Minibinder substitutions against a Methanobrevibacter winged helix-turn-helix protein

A leucine in the middle of a glutamate-rich helix marked this site, on a winged helix-turn-helix domain-containing protein from Methanobrevibacter. It lay in a stripe of leucines bordered by negative charges, and a 77-residue minibinder faced that stripe with its third and fourth helices.

Target: MLFDIPLCTIIEDEEISDEELEKLLDELEDLTDEKQDMEIISLLSRSKKRLEVLESLKNENKIPSVISKDINDSSHHISKYLKTLKESGLVVCLNENDKRYRYYSITPKGTKYLNIVKNKK

Starting binder: PSFTEKLRIALESGKSMEELIEIMEREAEDEFSLIMLAMFRMLRRAVRQGKDEKRIREAFYRNMRKFIKIMEMMENQ

Computed backbone of the complex, before any changes:
């Protein structure tokens, strides 16, 4: 929108076209998605235990005590792994309202990254 | 508080797109954050020029949330 100013020429900086805006929005989304992808792959590649937690959940929803037995680790460590995996969107808790028996499930995103990391040499 | 913590707190307290960008302008230092800031400044410019404000602000907050999560992951290892 152009505003009249009586005493001088007003130069708007170059207007962003609708096409340029669409490209900007697409590039922003791609950049954040790609960077997030890289960080999740890095996390799982550096954390054998978090990868084992995802593997343990691949075919069956489990409570933390079962996961602890599957990967031979303490319940304290399992809670820590599940927290970071949940924050990364790789697992969900199916029954948040039941604080004693919290079942965890791998998400489609979790399955995707598990497969990527396992197949990447 | 760290740069990432300031952004998290500001986002959770309902600060505007413009206020969040100002935090980044004062405190972003790493290459990824500076690239993100450049793109967010272009979104702010588009809003000032009267482009699709609602859509731009929605994209801003979606990507700011992702940015903060990415930065938190980078800081944790």
């Amino acid at each position: 929108m152009l505003f009249d100013i009586p005493l001088c020429t007003i130069i708007e900086d170059e207007e962003i076209s609708d096409e340029e805006l669409e490209k900007l929005l697409d590039e922003l989304e791609d950049l954040t998605d790609e960077k997030q992808d890289m960080e999740i792959i890095s996390l799982l590649s550096r954390s054998k235990k978090r990868l084992e937690v995802l593997e343990s959940l691949k075919n069956e929803n489990k409570i933390p005590s079962v996961i602890s037995k599957d990967i031979n680790d303490s319940s304290h460590h399992i809670s820590k792994y599940l927290k970071t995996l949940k924050e990364s969107g790789l697992v969900v808790c199916l029954n948040e309202n039941d604080k004693r028996y919290r079942y965890y499930s791998i998400t489609p995103k979790g399955t995707k990254y598990l497969n990527i990391v396992k197949n990447k040499k | 508080p760290s740069f990432t913590e300031k952004l998290r707190i500001a986002l959770e307290s309902g600060k505007s797109m413009e206020e969040l960008i100002e935090i980044m302008e004062r405190e972003a230092e790493d290459e990824f954050s500076l690239i993100m800031l450049a793109m967010f400044r272009m979104l702010r410019r588009a809003v000032r020029q009267g482009k699709d404000e609602k859509r731009i602000r929605e994209a801003f907050y979606r990507n700011m949330r992702k940015f903060i999560k990415i930065m938190e992951m980078m800081e944790n290892q």

Nothing was measured in a lab, so every structure and outcome here was a computed prediction. Each design was built on the current lead and compared with it. Target residues are labelled as such, and all others belong to the binder.

1. N63F replaced a helix 4 asparagine that lay against target L28 and T32 and hydrogen-bonded to target E29 and T32. Checked in silico, it looked like an upgrade and became the current lead. F63 rested on target L25, L28 and E29, while F32 and I35 picked up contacts around target P108, T111 and K112. Covering the leucines with a ring was probably worth more than the lost hydrogen bonds.

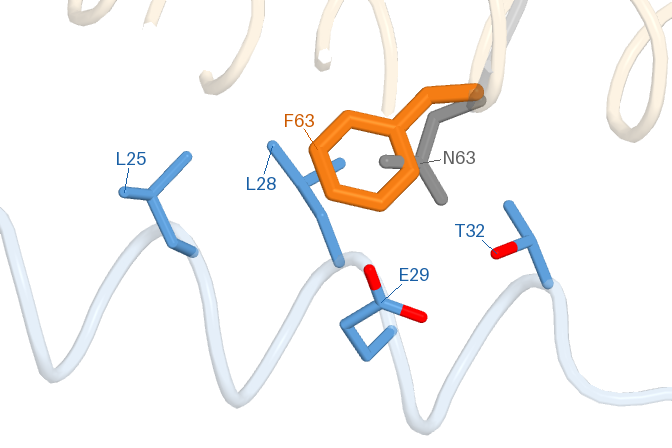
N63F near target L25, L28, E29 and T32, with the old binder laid onto the new pose (old side chain gray, new one orange, target residues blue). Dashes in these pictures mark polar contacts in a single prediction; a bond that most other predictions lack is treated as absent in the text.

2. A38S and K66R came together. A38, in helix 3, had no lasting target contact, and K66, in helix 4, leaned on target T32. Predicted binding went up, and both substitutions were carried forward. S38 stayed out of contact, but R66 added a salt bridge to target E29 and a hydrogen bond to target T32. Arginine's broad, charged tip was the likelier contributor, though neither change was tried alone.

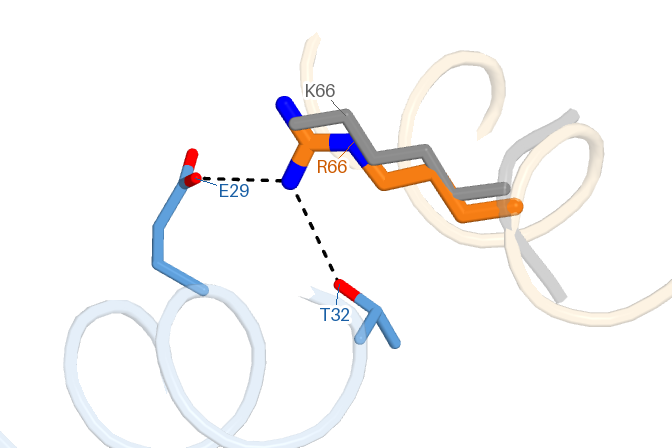
K66R with target E29 and T32.

3. F63W enlarged the ring that sat on target L25, L28 and E29. It lowered predicted affinity and was dropped. W63 kept target L28 but otherwise moved to target L31, T32 and K112, and M36 lost target L28 and T32. The bigger ring apparently displaced its neighbor.

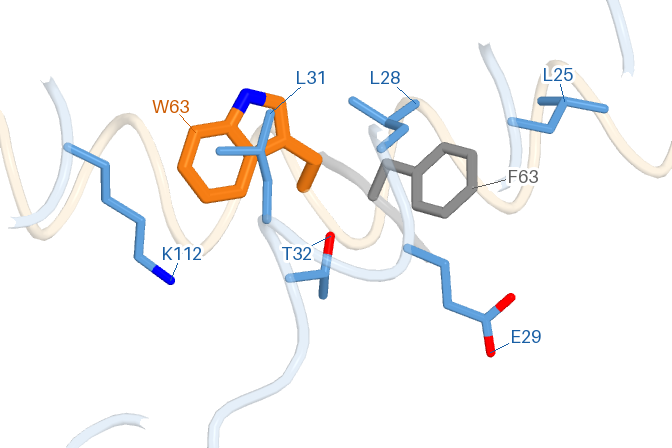
F63W among target L25, L28, E29, L31, T32 and K112.

4. F63E put an acid in place of that same ring over target L25, L28 and E29. The variant was predicted to bind far worse, so F63 stayed. E63 hydrogen-bonded to target T32 but sat close to the like charge of target E29. The binder shifted, and I35 left target P108 and T111. Repulsion and poorer leucine coverage were the likely causes.

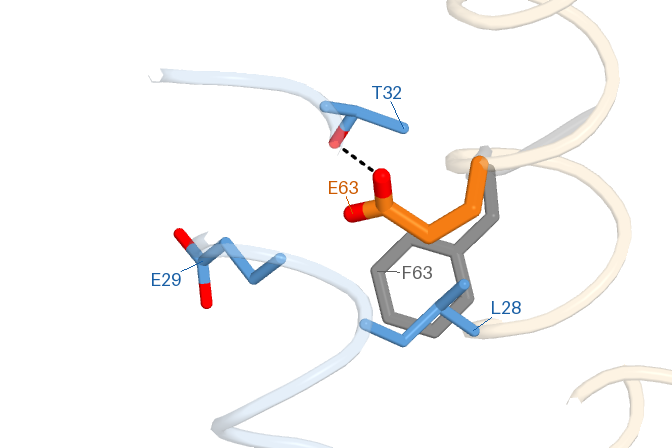
F63E near target L28, E29 and T32, with the old binder laid onto the new pose.

5. D52F and M74W changed a loop aspartate with no regular target contact and a helix 4 methionine lying on target K112, N115 and I116. Modelled recognition was far poorer than in the current lead, and the pair was discarded. No reliable bound arrangement emerged, so the contacts could not show which bulky ring was responsible.

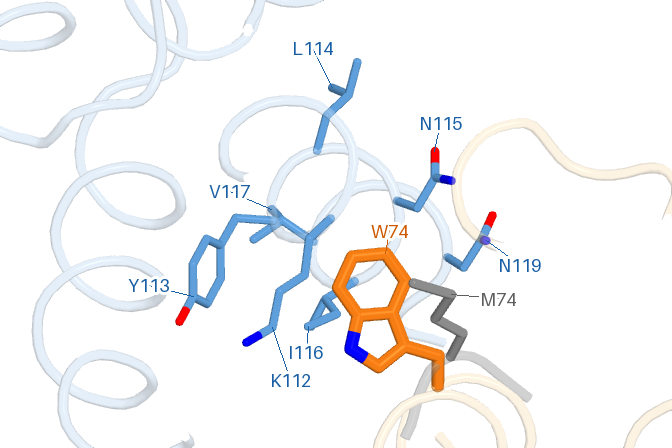
M74W laid onto the earlier design's pose, near target K112, N115, I116 and N119.

6. M74F alone replaced the methionine on target K112, N115 and I116. In silico it looked like a wash, and M74 was kept. F74 held the same partners and added a backbone hydrogen bond with target N119. This patch seemed to accept either hydrophobic side chain.

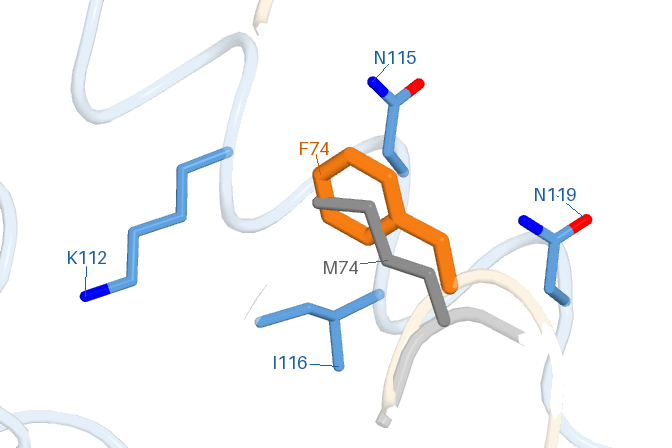
M74F with target K112, N115, I116 and N119.

7. F32Y and M42Y altered two helix 3 residues, F32 against target L31 and K112, and M42 against target L24. Computed binding fell sharply, and neither was kept. Y32 hydrogen-bonded to the backbone of target L31 and touched target K112 and N115, while Y42 reached target I11, I16 and L24. R66 lost its hydrogen bond to target T32. The added bulk or polarity may have disturbed the fit, but the two effects could not be separated.

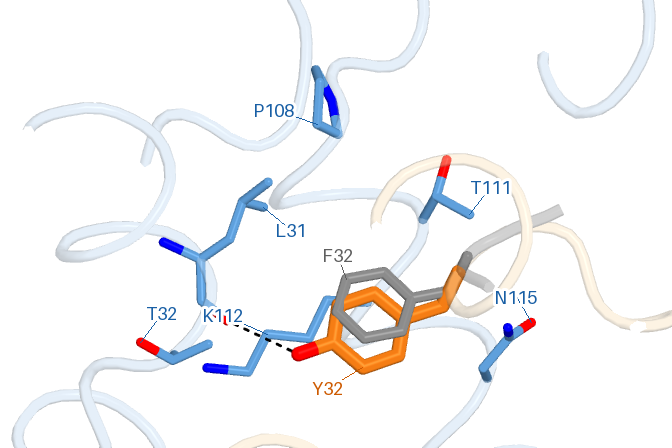
F32Y among target L31, T32, P108, T111, K112 and N115.

8. Q77L changed the last residue, which had no persistent target contact in the current lead. Predicted affinity was essentially unchanged, and Q77 stayed. L77 found no partner either, so the extra hydrophobic surface presumably went unused.

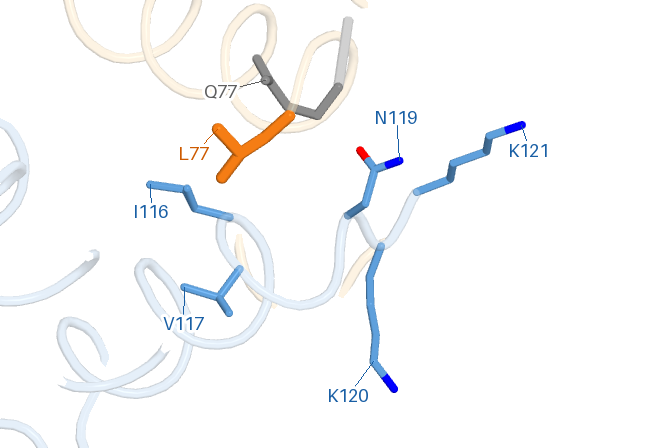
Q77L with target I116, V117, N119, K120 and K121.

9. R55Q neutralized a helix 4 arginine that formed a salt bridge with target E22. The variant was predicted to bind much worse and was set aside. Q55 made no stable contact, and the binder slid until F32 and I70 met target K35, as they had at the start. The salt bridge probably helped hold the whole binder in register.

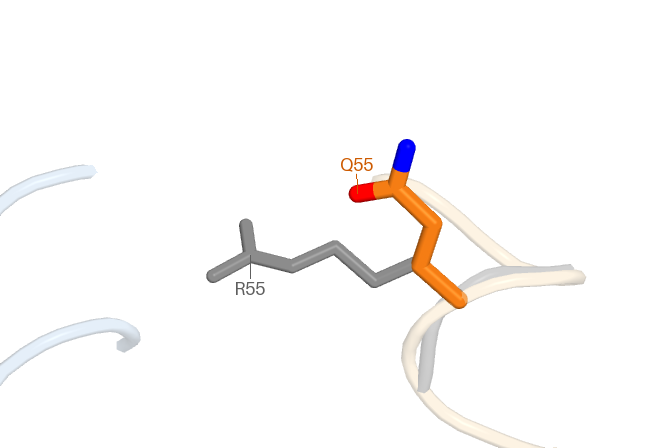
R55Q with the old binder laid onto the new pose and no target residue close enough to draw.

10. R45L replaced a helix 3 arginine resting on target I16. Modelled recognition about equalled that of the current lead, which kept R45. L45 lay against target E14 instead. This arginine had formed no salt bridge, which may explain why its charge was dispensable.

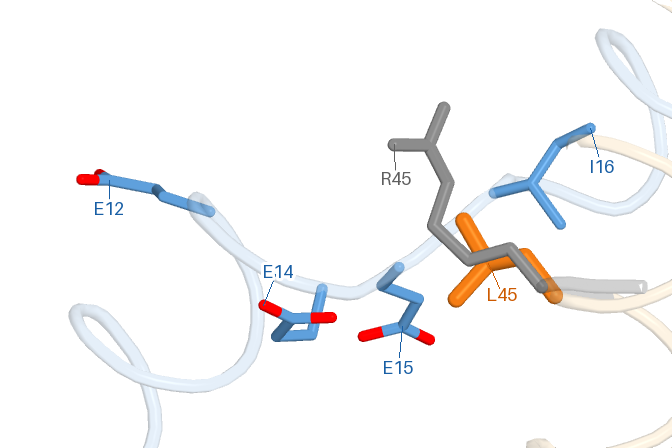
R45L beside target E12, E14, E15 and I16.

11. D52R reversed the charge of the loop aspartate that made no regular target contact. In silico it looked like a major downgrade, and D52 stayed. R52 touched target L21 and formed a salt bridge with target E22, but M36 lost target L28 and T32, and F32 lost target L31. The new pairing may have pulled the binder off its central packing, or the loop itself may have needed aspartate.

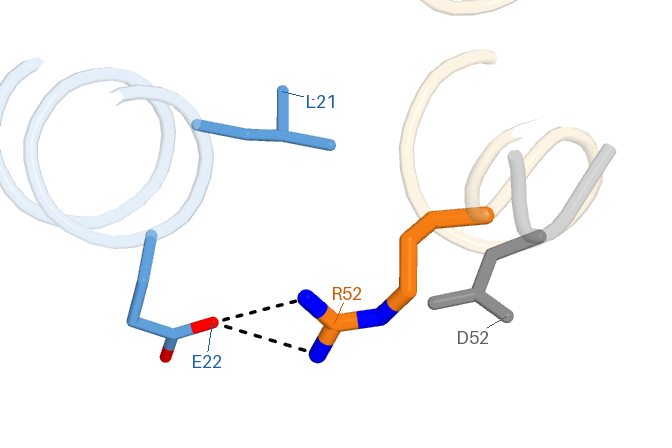
D52R with target L21 and E22.

12. R45H and F63V changed the arginine on target I16 and the ring on target L25, L28 and E29. Predicted binding went down, and the current lead stood. H45 hydrogen-bonded to the backbone of target E14, while V63 touched target L28 and T32 but missed target L25. Since position 45 had tolerated leucine, the undersized valine was the stronger suspect, though it was not isolated.

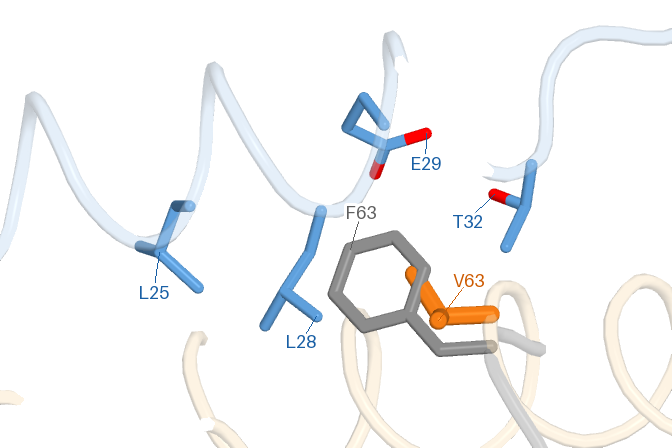
F63V near target L25, L28, E29 and T32.

13. L43R and K51M replaced a helix 3 leucine on target L24 and L28 and a loop lysine paired with target D18. Together they cut predicted affinity steeply and were rejected. The complex had no dependable modelled structure. Pushing a charge into the leucine stripe or removing a salt bridge could each have caused that.

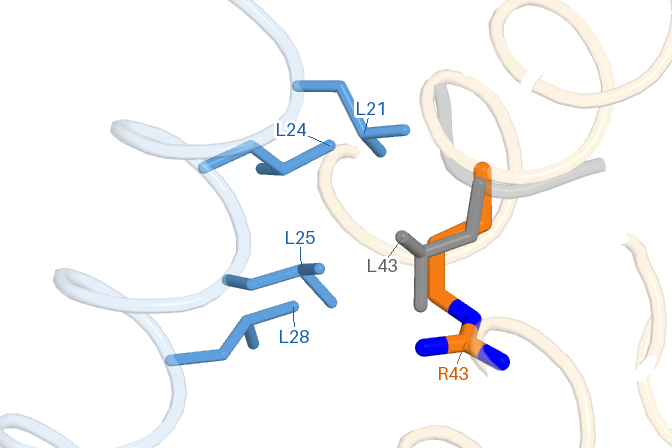
L43R laid onto the earlier design's pose, near target L21, L24, L25 and L28.

14. F32L and K69R changed the ring on target L31 and K112 and a helix 4 lysine paired with target E34. The variant was predicted to bind worse and was not kept. R69 preserved the salt bridge, whereas L32 held only target K112. The lost contact with target L31 plausibly mattered, though the pairing left that unproven.

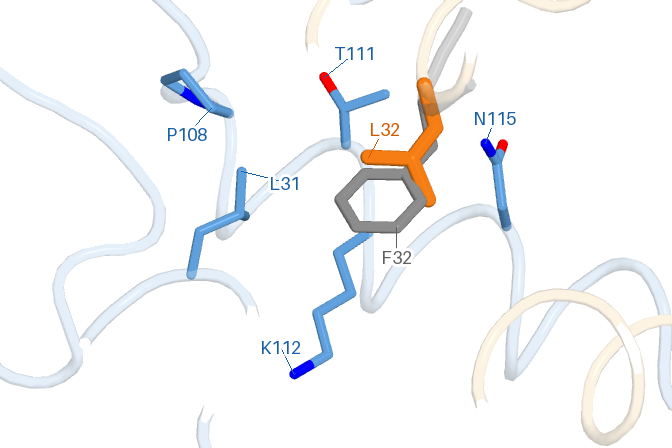
F32L among target L31, P108, T111, K112 and N115.

15. L11Y and R45K changed a helix 1 leucine with no regular target contact and the arginine on target I16. Computed recognition was much poorer, so both were dropped. Y11 made no contact either, and K45 kept target I16 while hydrogen-bonding to the backbone of target E14. Farther away, M36, F63 and R66 each lost an interaction. The local contacts did not explain this, though tyrosine might have disturbed the binder's own packing.

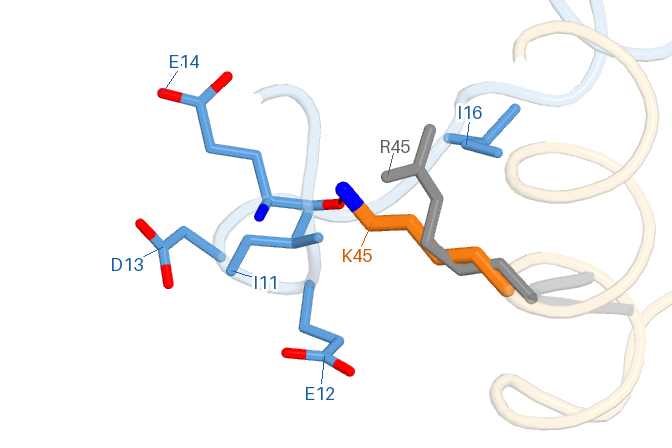
R45K beside target I11, E12, D13, E14 and I16.

16. M36W replaced a helix 3 methionine nestled against target L28, L31 and T32. In silico it looked like a large downgrade, and M36 stayed. W36 touched the same residues, but F32 traded target L31 for target T111. A rigid, bulky ring perhaps fitted this central spot less well than flexible methionine.

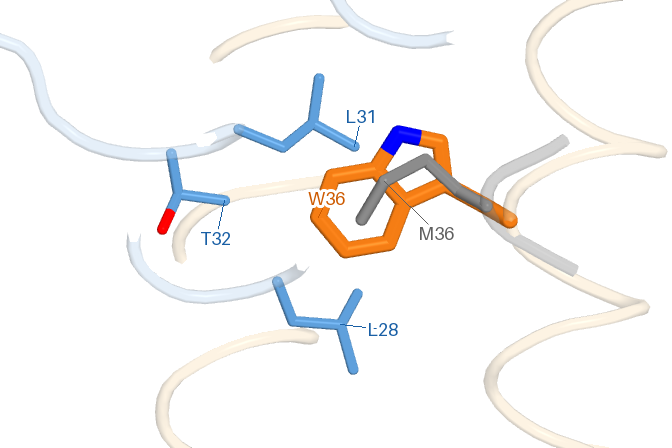
M36W with target L28, L31 and T32.

17. R55F and R62T removed the helix 4 arginines paired with target E22 and E29, respectively. Predicted binding dropped far below the current lead, which stood. F55 lay on target L25, T62 had no lasting contact, and the binder slid much as it had with R55Q. Hydrophobic packing apparently could not stand in for the lost charge pairs.

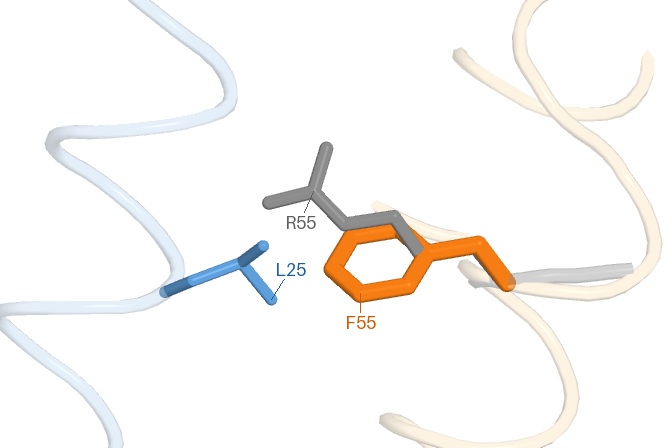
R55F near target L25, with the old binder laid onto the new pose.

18. F40P and Q49E changed two helix 3 residues. F40 only grazed target L28, while Q49 touched target E15 and hydrogen-bonded to the backbone of target E14 and I16. The pair greatly lowered predicted affinity and was discarded. No trustworthy pose came out. Proline could have broken the helix, and glutamate could have been repelled by the acidic target loop.

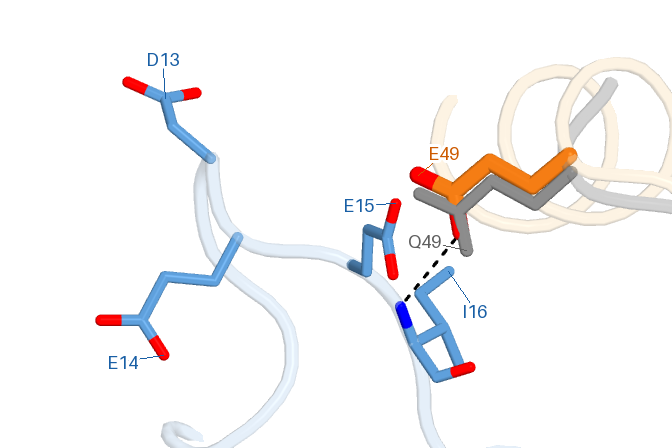
Q49E laid onto the earlier design's pose, near target D13, E14, E15 and I16.

19. R62G removed the side chain that formed a salt bridge with target E29. The variant was predicted to bind far worse, and R62 stayed. G62 only brushed target T32, and M36 lost target L28 and T32. Losing the charge pair probably hurt, and glycine may also have loosened helix 4.

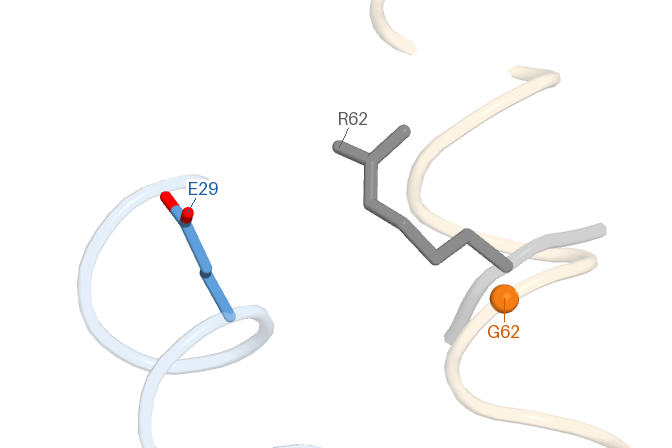
R62G with target E29.

The best overall was design 2, carrying A38S, N63F and K66R. It had a confidently modelled interface and was predicted to bind far better than the start.

Final binder: PSFTEKLRIALESGKSMEELIEIMEREAEDEFSLIMLSMFRMLRRAVRQGKDEKRIREAFYRFMRRFIKIMEMMENQ

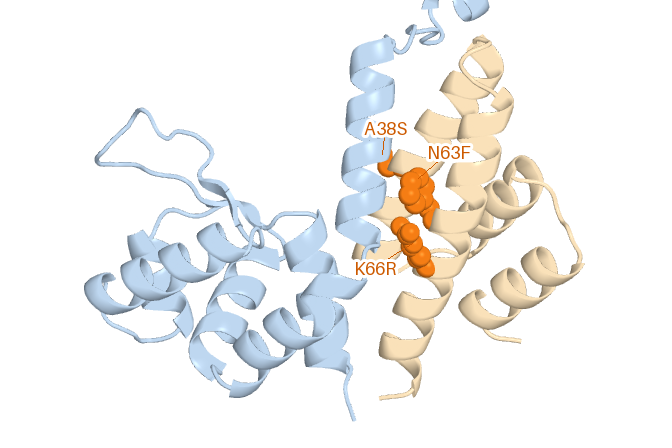
The whole final complex, with the target pale blue, the binder pale orange and the side chains that differ from the start as orange spheres.

For this target, the predictions favored a well-fitted hydrophobic center edged with positive charge. M36, M39, M42, L43 and F63 covered the stripe formed by target L24, L25, L28 and L31, while F32 and I35 extended the contact to target P108, T111 and K112. Phenylalanine was the best residue tried at 63, and methionine beat tryptophan at 36.

Along the acidic edge, the predictions favored arginine at 55 for target E22 and at 62 for target E29. R66 also paired with target E29, K51 with target D18 and K69 with target E34, and Q49 held the target loop's backbone, though none of these was tested alone. Leucine at 45 or 77 and phenylalanine at 74 made little difference.

The changes to avoid, on these predictions, were tryptophan in the center, an acid beside target E29, loss of R55 or R62, and arginine at 52, where even a new salt bridge came with poorer central packing.